The surface covered by the binder is mostly helical and mostly greasy. It offers methionine, phenylalanine, isoleucine and leucine side chains, with threonines and lysines among them. The target is an SCP2 domain-containing protein from the Terrabacteria group, and the chain shown may be just one domain of it. The binder is a 76-residue minibinder built from helices.

Target sequence: MSKLNEKTVKEIWEEVEIVLNANPVPFQDMNIVYQFELSGDDGGTYQLAFSGGSAKVLYEAVEEPQCTLKMKVSDFRKFLQGSINSTTAFMMGKLKIEGSIGQALKLDKLLGQYEL

Starting binder sequence: MSLKEKLLDLMQTVIKLYKMLKGSKRAAKMAKRAAIFRREVENAPLEDDQLRAIMKVFKKLFPTVKKAVREGKGSN

Modelled complex:
């Protein structure tokens, strides 16, 4: 089984925060809050906040998000692994976006620079 | 034509083809999603590698929907 499929969503977010902050250069000028609404087993609402050259994961809706991404937990795992791109997920209705799709595409490009 | 203009043209063609599939709820949803996405691509400052990634997806959609349109037209 792949490594991410064996982890809880909380464990995934902890790893994401570590991996992103190990190399802040791709997001050092970003000031944005992404909200993730994950459905299914182990789901929940999470935020990924970029500001001041750091990335922070919030485990509830604390900040005002500029972009909200809605997907199943199973699709979230695939998204992080690079097994599905955001364009395909959006076109297939697996990813729903509230706010700017351009901001979601920026996130897609950003995450593609990391090995998760 | 620029890469962005080529992508926007391909997306428009795919949208038109989905709209030709009358009576298909899935095709109507695909047309709507593609139209929303095309508007965002038009207005977003995307780099060439992002444009190429999107292009790859739409190049796969195109022959599939074109075939579906031809088969619907030929089955009349």
């Amino acid at each position: 089984m792949s490594k991410l499929n064996e982890k809880t969503v909380k464990e995934i977010w902890e790893e994401v925060e570590i991996v992103l902050n190990a190399n802040p250069v791709p997001f050092q000028d970003m000031n944005i809050v992404y909200q993730f609404e994950l459905s299914g087993d182990d789901g929940g609402t999470y935020q990924l906040a970029f500001s001041g050259g750091s990335a922070k994961v919030l485990y509830e809706a604390v900040e005002e998000p500029q972009c909200t991404l809605k997907m199943k937990v199973s699709d979230f795992r695939k998204f992080l692994q690079g097994s599905i791109n955001s364009t395909t997920a959006f076109m297939m209705g697996k990813l729903k976006i509230e706010g700017s799709i351009g901001q979601a595409l920026k996130l897609d490009k950003l995450l593609g620079q990391y090995e998760l | 034509m620029s890469l962005k203009e080529k992508l926007l043209d391909l997306m428009q063609t795919v949208i038109k083809l989905y709209k030709m599939l009358k009576g298909s709820k899935r095709a109507a949803k695909m047309a709507k999603r593609a139209a929303i996405f095309r508007r965002e691509v038009e207005n977003a400052p995307l780099e060439d590698d992002q444009l190429r990634a999107i292009m790859k997806v739409f190049k796969k959609l195109f022959p599939t929907v074109k075939k579906a349109v031809r088969e619907g037209k030929g089955s009349n």

In the starting model, helix 2 of the binder supplied Met30, Arg33, Ala34, Phe37 and Glu40. Met30, Arg33 and Ala34 met the target's Met91, and Arg33 also touched the target's Phe90 and hydrogen-bonded to the backbone of Met91. Phe37 sat among the target's Thr87, Phe90, Ile101 and Leu105, while Glu40 touched the target's Ile101. From helix 3, Val57 reached the target's Thr87, and Phe58 and Leu61 reached its Met91. The binder's Glu47, in a loop, and Asp49, on helix 3, formed salt bridges with the target's Lys109. The loop residue Leu46 and the helix 3 residue Gln50 completed the contact.

The gains, losses and ties reported below are all computational estimates, as are the structures; none was measured in a laboratory. Each variant was compared with the baseline, meaning the best design up to that point, and a swap was kept only if the variant became the new baseline.

The first swap was on helix 3. Given phenylalanine 58 to arginine, the variant was expected to fall far short of the baseline in binding the target, so the baseline stayed. Phe58 had rested against the target's Met91. With Arg58 the model no longer settled on a trustworthy arrangement, so no new contacts can be read. A likely reason is that a charged side chain suits greasy Met91 poorly.

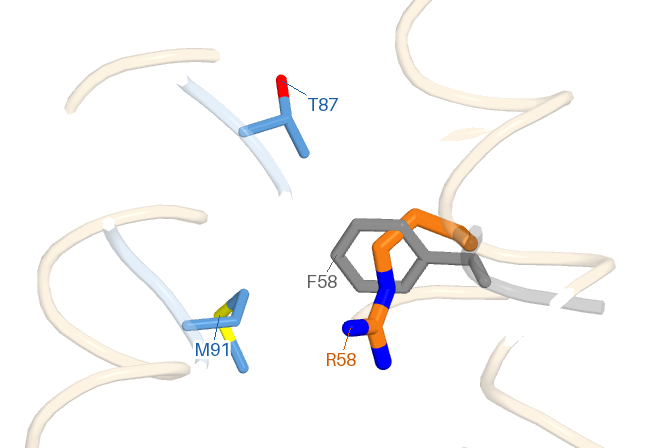
Phenylalanine 58 to arginine, near the target's Thr87 and Met91, with the old side chain in gray, the new one in orange and the target's residues in blue. The close-ups each come from a single predicted structure, whose polar contacts are dashed; the text counts only contacts that most of the models share.

Next came a pair, one swap on each of helices 2 and 3. Binding after isoleucine 36 to serine with valine 57 to lysine was predicted to be far worse than the baseline's, and neither swap was kept. Ile36 had only grazed the target's Phe90 and Ile101, and Ser36 lost even that. Val57 had touched the target's Thr87, whereas Lys57 touched both Thr87 and Thr88. Contact at 57 therefore grew while the prediction fell. The cost of burying lysine's charge may be part of the answer, but the pair cannot be separated here.

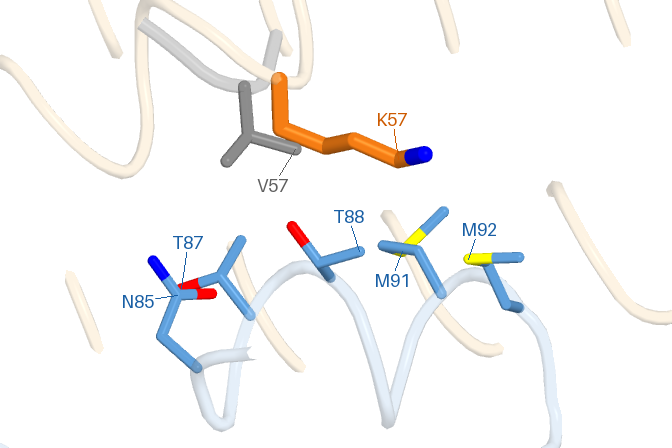
Valine 57 to lysine, shown with the target's Asn85, Thr87, Thr88, Met91 and Met92.

The next pair lay on helix 2. For the variant with arginine 26 to phenylalanine and methionine 30 to serine, predicted target affinity was similar to the baseline's, and the baseline stayed. Residue 26 had no lasting contact with the target before or after. Met30 had lain against the target's Met91, and the smaller Ser30 hardly reached it. Arg33 gained contact with the target's Gly93 but lost its hydrogen bond to the backbone of Met91. The contacts alone do not show why these changes came out level.

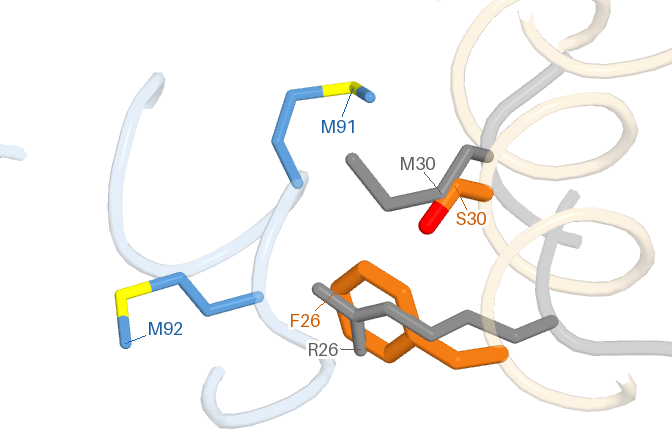
Methionine 30 to serine and arginine 26 to phenylalanine, with the target's Met91 and Met92.

Both helices changed in the following variant. Under arginine 33 to phenylalanine with phenylalanine 58 to glycine, interaction with the target was predicted to be strongly disfavoured, and the baseline stayed. Arg33 had touched the target's Phe90 and Met91 and hydrogen-bonded to the latter's backbone, while Phe58 had covered Met91. The new model gave no dependable placement at either position. Glycine has no side chain with which to replace phenylalanine's greasy contact, which probably contributed, though the share of each swap is unknown.

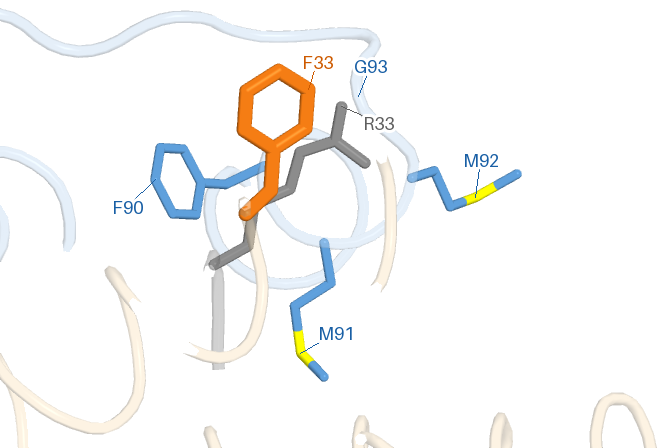
Arginine 33 to phenylalanine, with the target's Phe90, Met91, Met92 and Gly93.

The next two swaps were on helices 1 and 3. Given threonine 13 to glutamate and aspartate 49 to glutamate, the variant was expected to surpass the baseline in binding the target. It became the new baseline, carrying Glu13 and Glu49. Residue 13 had no lasting target contact in either form. Asp49 had already made a salt bridge with the target's Lys109; Glu49 kept it and also lay against that lysine. Glutamate is one carbon longer than aspartate, which may account for the added contact, but the gain belongs to the pair.

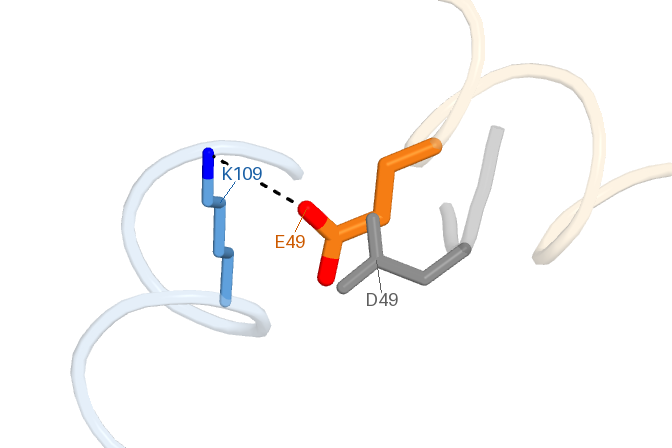
Aspartate 49 to glutamate, beside the target's Lys109.

Positions 33 and 50 were then changed together. Binding after arginine 33 to serine with glutamine 50 to lysine was predicted to be far worse than the baseline's, so both swaps were dropped. In the new baseline, Arg33 touched the target's Phe90, Met91 and Gly93 and hydrogen-bonded to the backbone of Met91, and Gln50 rested on Leu105. Neither replacement had a reliable modelled position. Serine is much shorter than arginine and probably could not replace its reach, but the lysine may have mattered as well.

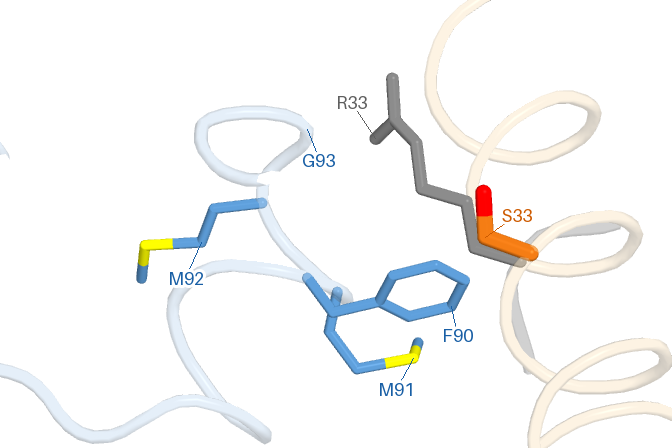
Arginine 33 to serine, with the variant laid onto the earlier design's pose, near the target's Phe90, Met91, Met92 and Gly93.

Position 40, on helix 2, was swapped alone. For the variant with glutamate 40 to methionine, predicted target affinity was higher than the baseline's, and Met40 was carried forward. Glu40 had touched the target's Ile101; Met40 touched both Ile101 and Phe90. Nearby, Leu46 moved its contact from the target's Leu105 to Ile101, and Gln50 gained a hydrogen bond to the backbone of Gly102. An uncharged, flexible side chain plausibly suits this greasy patch better than a charged one.

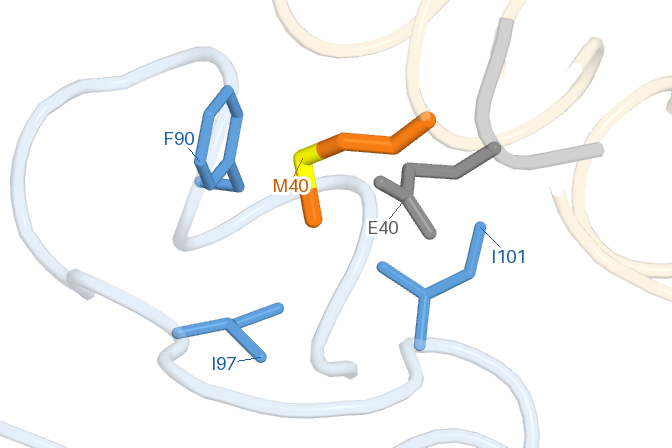
Glutamate 40 to methionine, with the target's Phe90, Ile97 and Ile101.

Position 36 returned, this time on its own. Under isoleucine 36 to lysine, interaction with the target was predicted to be essentially unaffected, so the baseline stayed. Ile36 had lain against the target's Phe90, and Lys36 did the same. The carbon chain of lysine can make greasy contact despite its charged end, which may be why little changed.

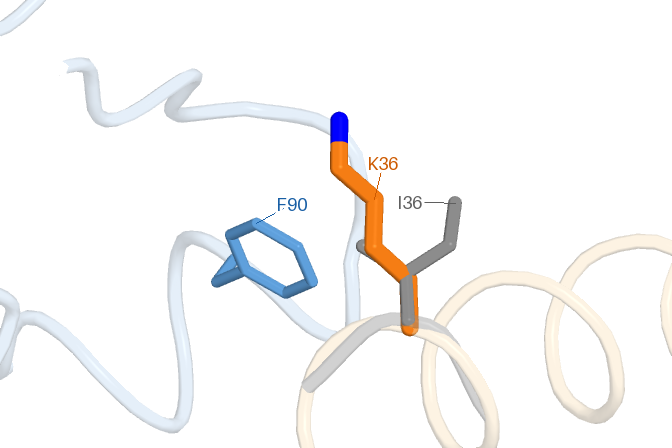
Isoleucine 36 to lysine, beside the target's Phe90.

The same position was then given a milder change. Given isoleucine 36 to valine, the variant was expected to equal the baseline in binding the target, and Ile36 was retained. Val36 still touched the target's Phe90. Valine is only one carbon smaller and just as nonpolar, in keeping with the small effect.

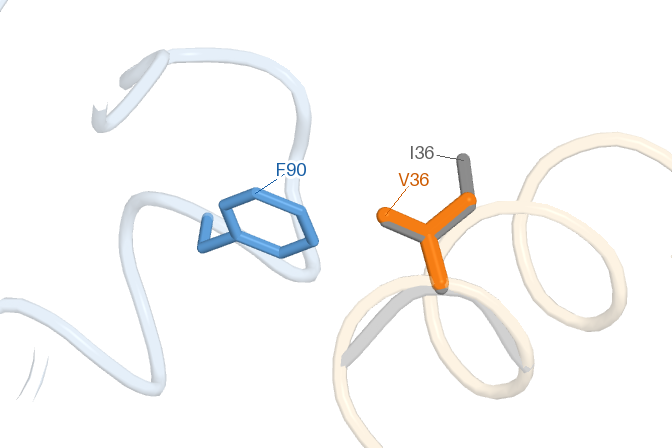
Isoleucine 36 to valine, beside the target's Phe90.

Two more helix 2 residues changed next. Binding after alanine 34 to glycine with phenylalanine 37 to methionine was predicted to be on par with the baseline's, and neither swap was carried forward. Ala34 had sat on the target's Met91, and Gly34 made only slight contact there. Phe37 had touched the target's Thr87, Phe90 and Ile101; Met37 kept the first two and lost Ile101. Methionine is also large and nonpolar, so it may have preserved much of what phenylalanine provided.

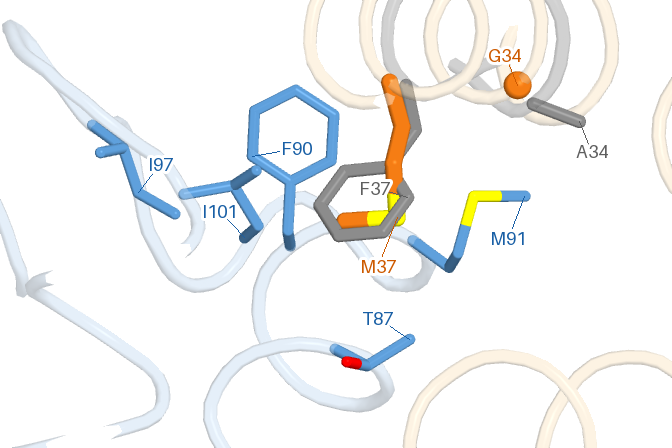
Phenylalanine 37 to methionine and alanine 34 to glycine, with the target's Thr87, Phe90, Met91, Ile97 and Ile101.

Another change at 37 came with a reversal at 49. For the variant with phenylalanine 37 to tryptophan and glutamate 49 to aspartate, predicted target affinity was similar to the baseline's, which stayed in place. Trp37 kept all of Phe37's contacts, added the target's Ser86 and Ile97, and hydrogen-bonded to Thr87. Asp49 kept the salt bridge with the target's Lys109 but lost the extra contact beside it, and Met40 lost Phe90. Gains and losses may have offset each other, though the contacts cannot prove it.

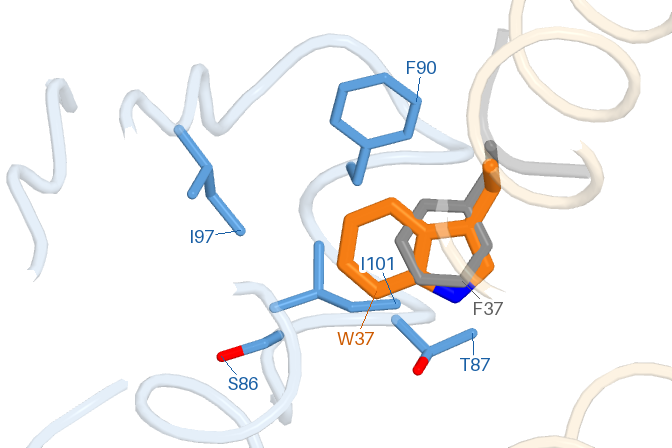
Phenylalanine 37 to tryptophan, with the target's Ser86, Thr87, Phe90, Ile97 and Ile101.

Position 36 then received an acidic residue, alongside a change on helix 3. Under isoleucine 36 to glutamate with phenylalanine 62 to tyrosine, interaction with the target was predicted to be much the same, and the baseline stayed. Glu36 still touched the target's Phe90, and residue 62 had no lasting target contact in either form. Contact at 36 apparently did not depend on a fully greasy side chain.

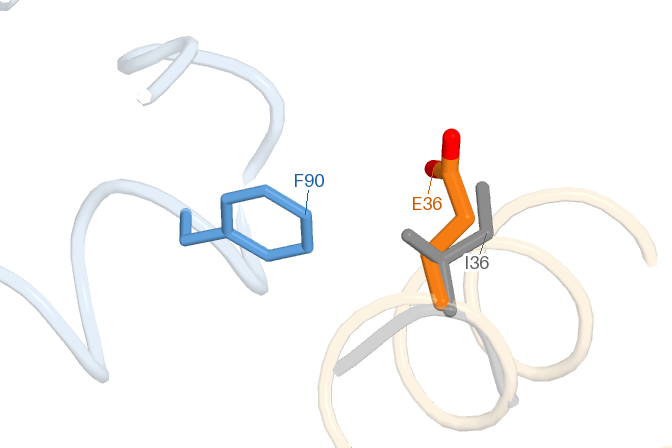
Isoleucine 36 to glutamate, beside the target's Phe90.

Positions 33 and 50 were paired again. Given arginine 33 to lysine and glutamine 50 to arginine, the variant was expected to fall far short of the baseline in binding the target, so neither was kept. Lys33 still touched the target's Phe90 and Met91 but lost Gly93 and the hydrogen bond to Met91's backbone. Gln50 had touched the target's Leu105 and hydrogen-bonded to the backbone of Gly102. Arg50 kept Leu105, lost that bond and came close to the target's Lys106. Repulsion between those like charges is a plausible contributor, but not a proven cause.

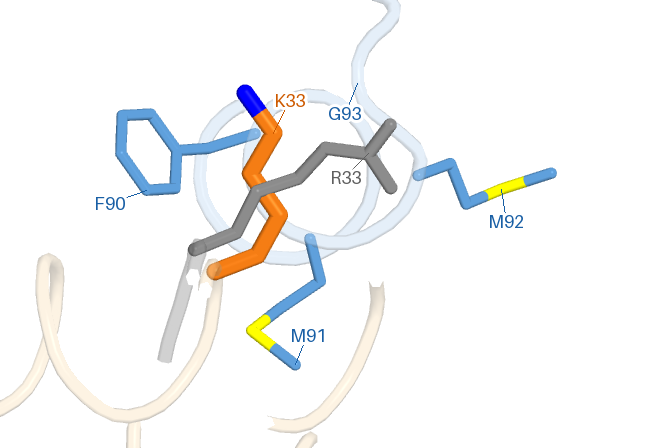
Arginine 33 to lysine, with the target's Phe90, Met91, Met92 and Gly93.

Position 40 was tried with a shorter greasy residue. Binding after methionine 40 to valine was predicted to be far worse than the baseline's, and Met40 stayed. Val40 kept the target's Ile101 but lost Phe90, probably because its side chain is shorter. Around it, Arg33 lost the target's Gly93, Leu46 traded Ile101 for Leu105, Phe37 gained Leu105, and Glu47 gained a salt bridge with Lys109. Such a mixture does not explain the size of the drop.

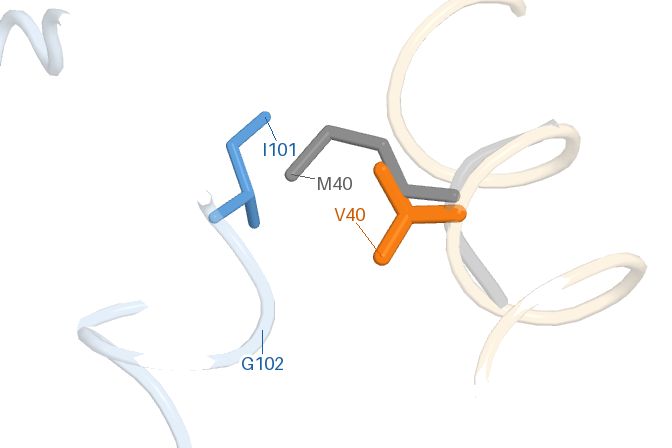
Methionine 40 to valine, with the old binder laid onto the new pose, near the target's Ile101 and Gly102.

Helix 3 offered another isolated test. For the variant with isoleucine 54 to tyrosine, predicted target affinity was lower than the baseline's, so Ile54 stayed. Ile54 had touched the target's Leu105. Tyr54 kept that contact, added Thr87 and Ile101, and hydrogen-bonded to Ile101's backbone, while Glu49 lost its contact alongside Lys109 but not its salt bridge. The contacts do not explain the loss: more of them did not mean a better prediction.

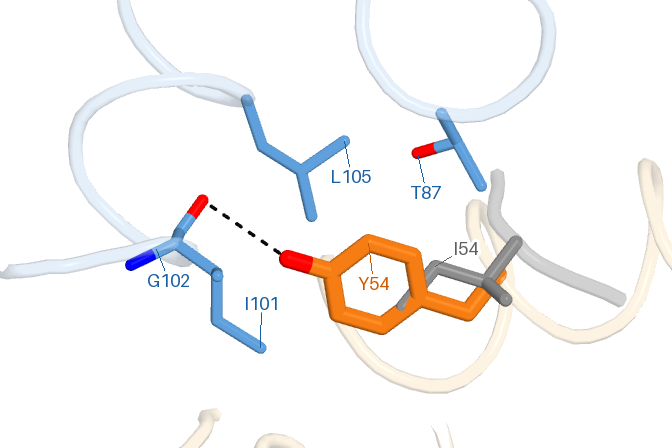
Isoleucine 54 to tyrosine, with the target's Thr87, Ile101, Gly102 and Leu105.

The next pair joined helix 2 and the loop. Under arginine 33 to glutamine with leucine 46 to phenylalanine, interaction with the target was predicted to be disfavoured, and the baseline stayed. Gln33 kept the target's Phe90 and Met91, lost Gly93, and hydrogen-bonded to the backbone of Phe90 instead of Met91. Phe46 kept the target's Ile101 and added Gly102 and Leu105. Again the contacts looked ample, and they do not reveal which swap was at fault.

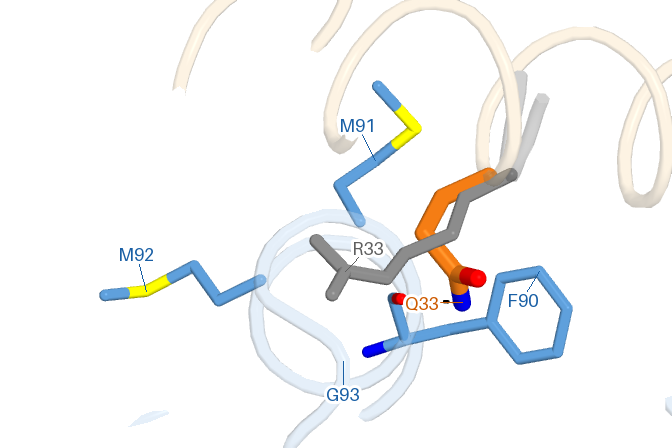
Arginine 33 to glutamine, with the target's Phe90, Met91, Met92 and Gly93.

The loop position was then changed alone. Given leucine 46 to aspartate, the variant was expected to fall far short of the baseline in binding the target, so Leu46 stayed. Leu46 had touched the target's Ile101, whereas Asp46 held no lasting contact, and Arg33 lost Phe90 as well. A short, charged side chain is a poor substitute for leucine beside isoleucine, which probably explains part of the drop.

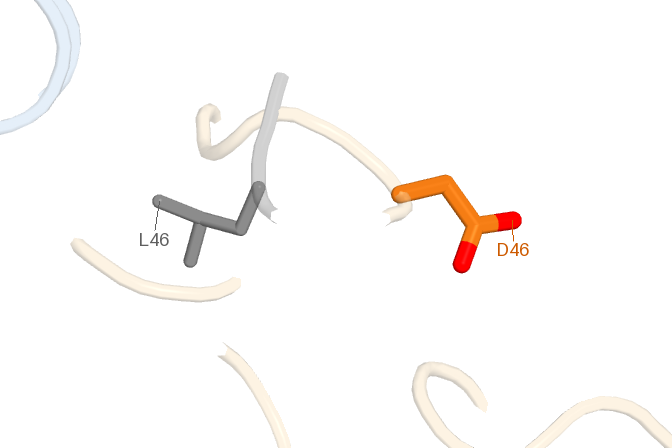
Leucine 46 to aspartate, with the old binder laid onto the new pose and no target residue close enough to be drawn.

Attention then moved to helix 1. Binding after aspartate 9 to alanine was predicted to be on par with the baseline's, and Asp9 was retained. Neither residue had lasting contact with the target, which fits the lack of a clear effect.

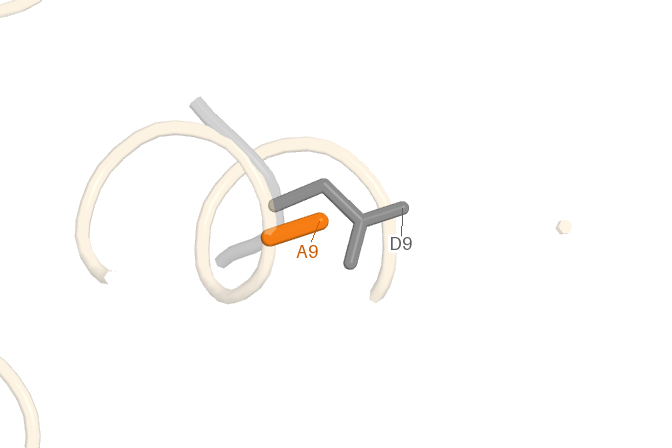
Aspartate 9 to alanine, with no target residue close enough to be drawn.

The best design overall was therefore the baseline carrying Glu13, Met40 and Glu49. It was predicted to bind far better than the starting design, through a confidently modelled interface.

Final binder sequence: MSLKEKLLDLMQEVIKLYKMLKGSKRAAKMAKRAAIFRRMVENAPLEDEQLRAIMKVFKKLFPTVKKAVREGKGSN

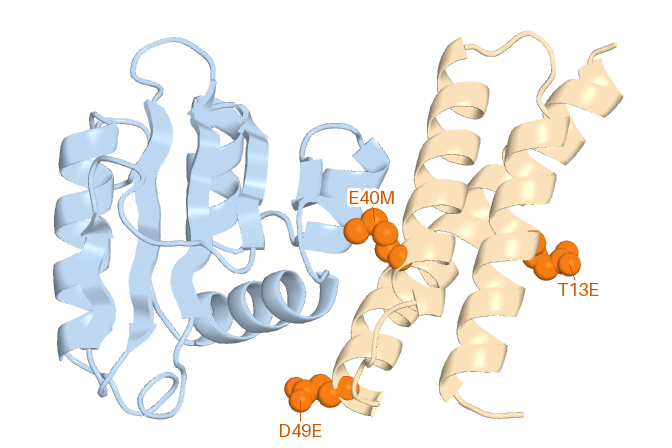
The whole final complex, with the target in pale blue, the binder in pale orange and the side chains that differ from the start as orange spheres.

What, then, does this target want from a binder? The predictions favor a greasy core facing the target's Phe90, Met91, Ile101 and Leu105. At 40, a long, uncharged side chain is favored: methionine did better than glutamate, and valine did much worse than methionine. At 46, leucine is favored over aspartate. At 58, phenylalanine is favored over arginine, and the paired glycine variant points the same way. At 54, isoleucine is favored over tyrosine, despite the latter's extra contacts.

Arginine is the cautious choice at 33, since every variant that replaced it was predicted to do worse, but each carried a second swap. Glutamine at 50 deserves the same care, because lysine and arginine were tried there only alongside changes at 33. An acidic residue at 49 suits the target's Lys109; glutamate arrived with a gain, but its advantage over aspartate was never isolated.

Other positions look more forgiving. Position 36 accepted lysine and valine alone, and glutamate in a pair, which casts some suspicion on lysine 57 in the early variant that also carried serine 36. Position 37 accepted methionine or tryptophan in paired variants, so a large nonpolar side chain seems sufficient. What the predictions advise against is charge set into the greasy core at 46 or 58, shortening at 40, and judging a swap by its number of contacts alone.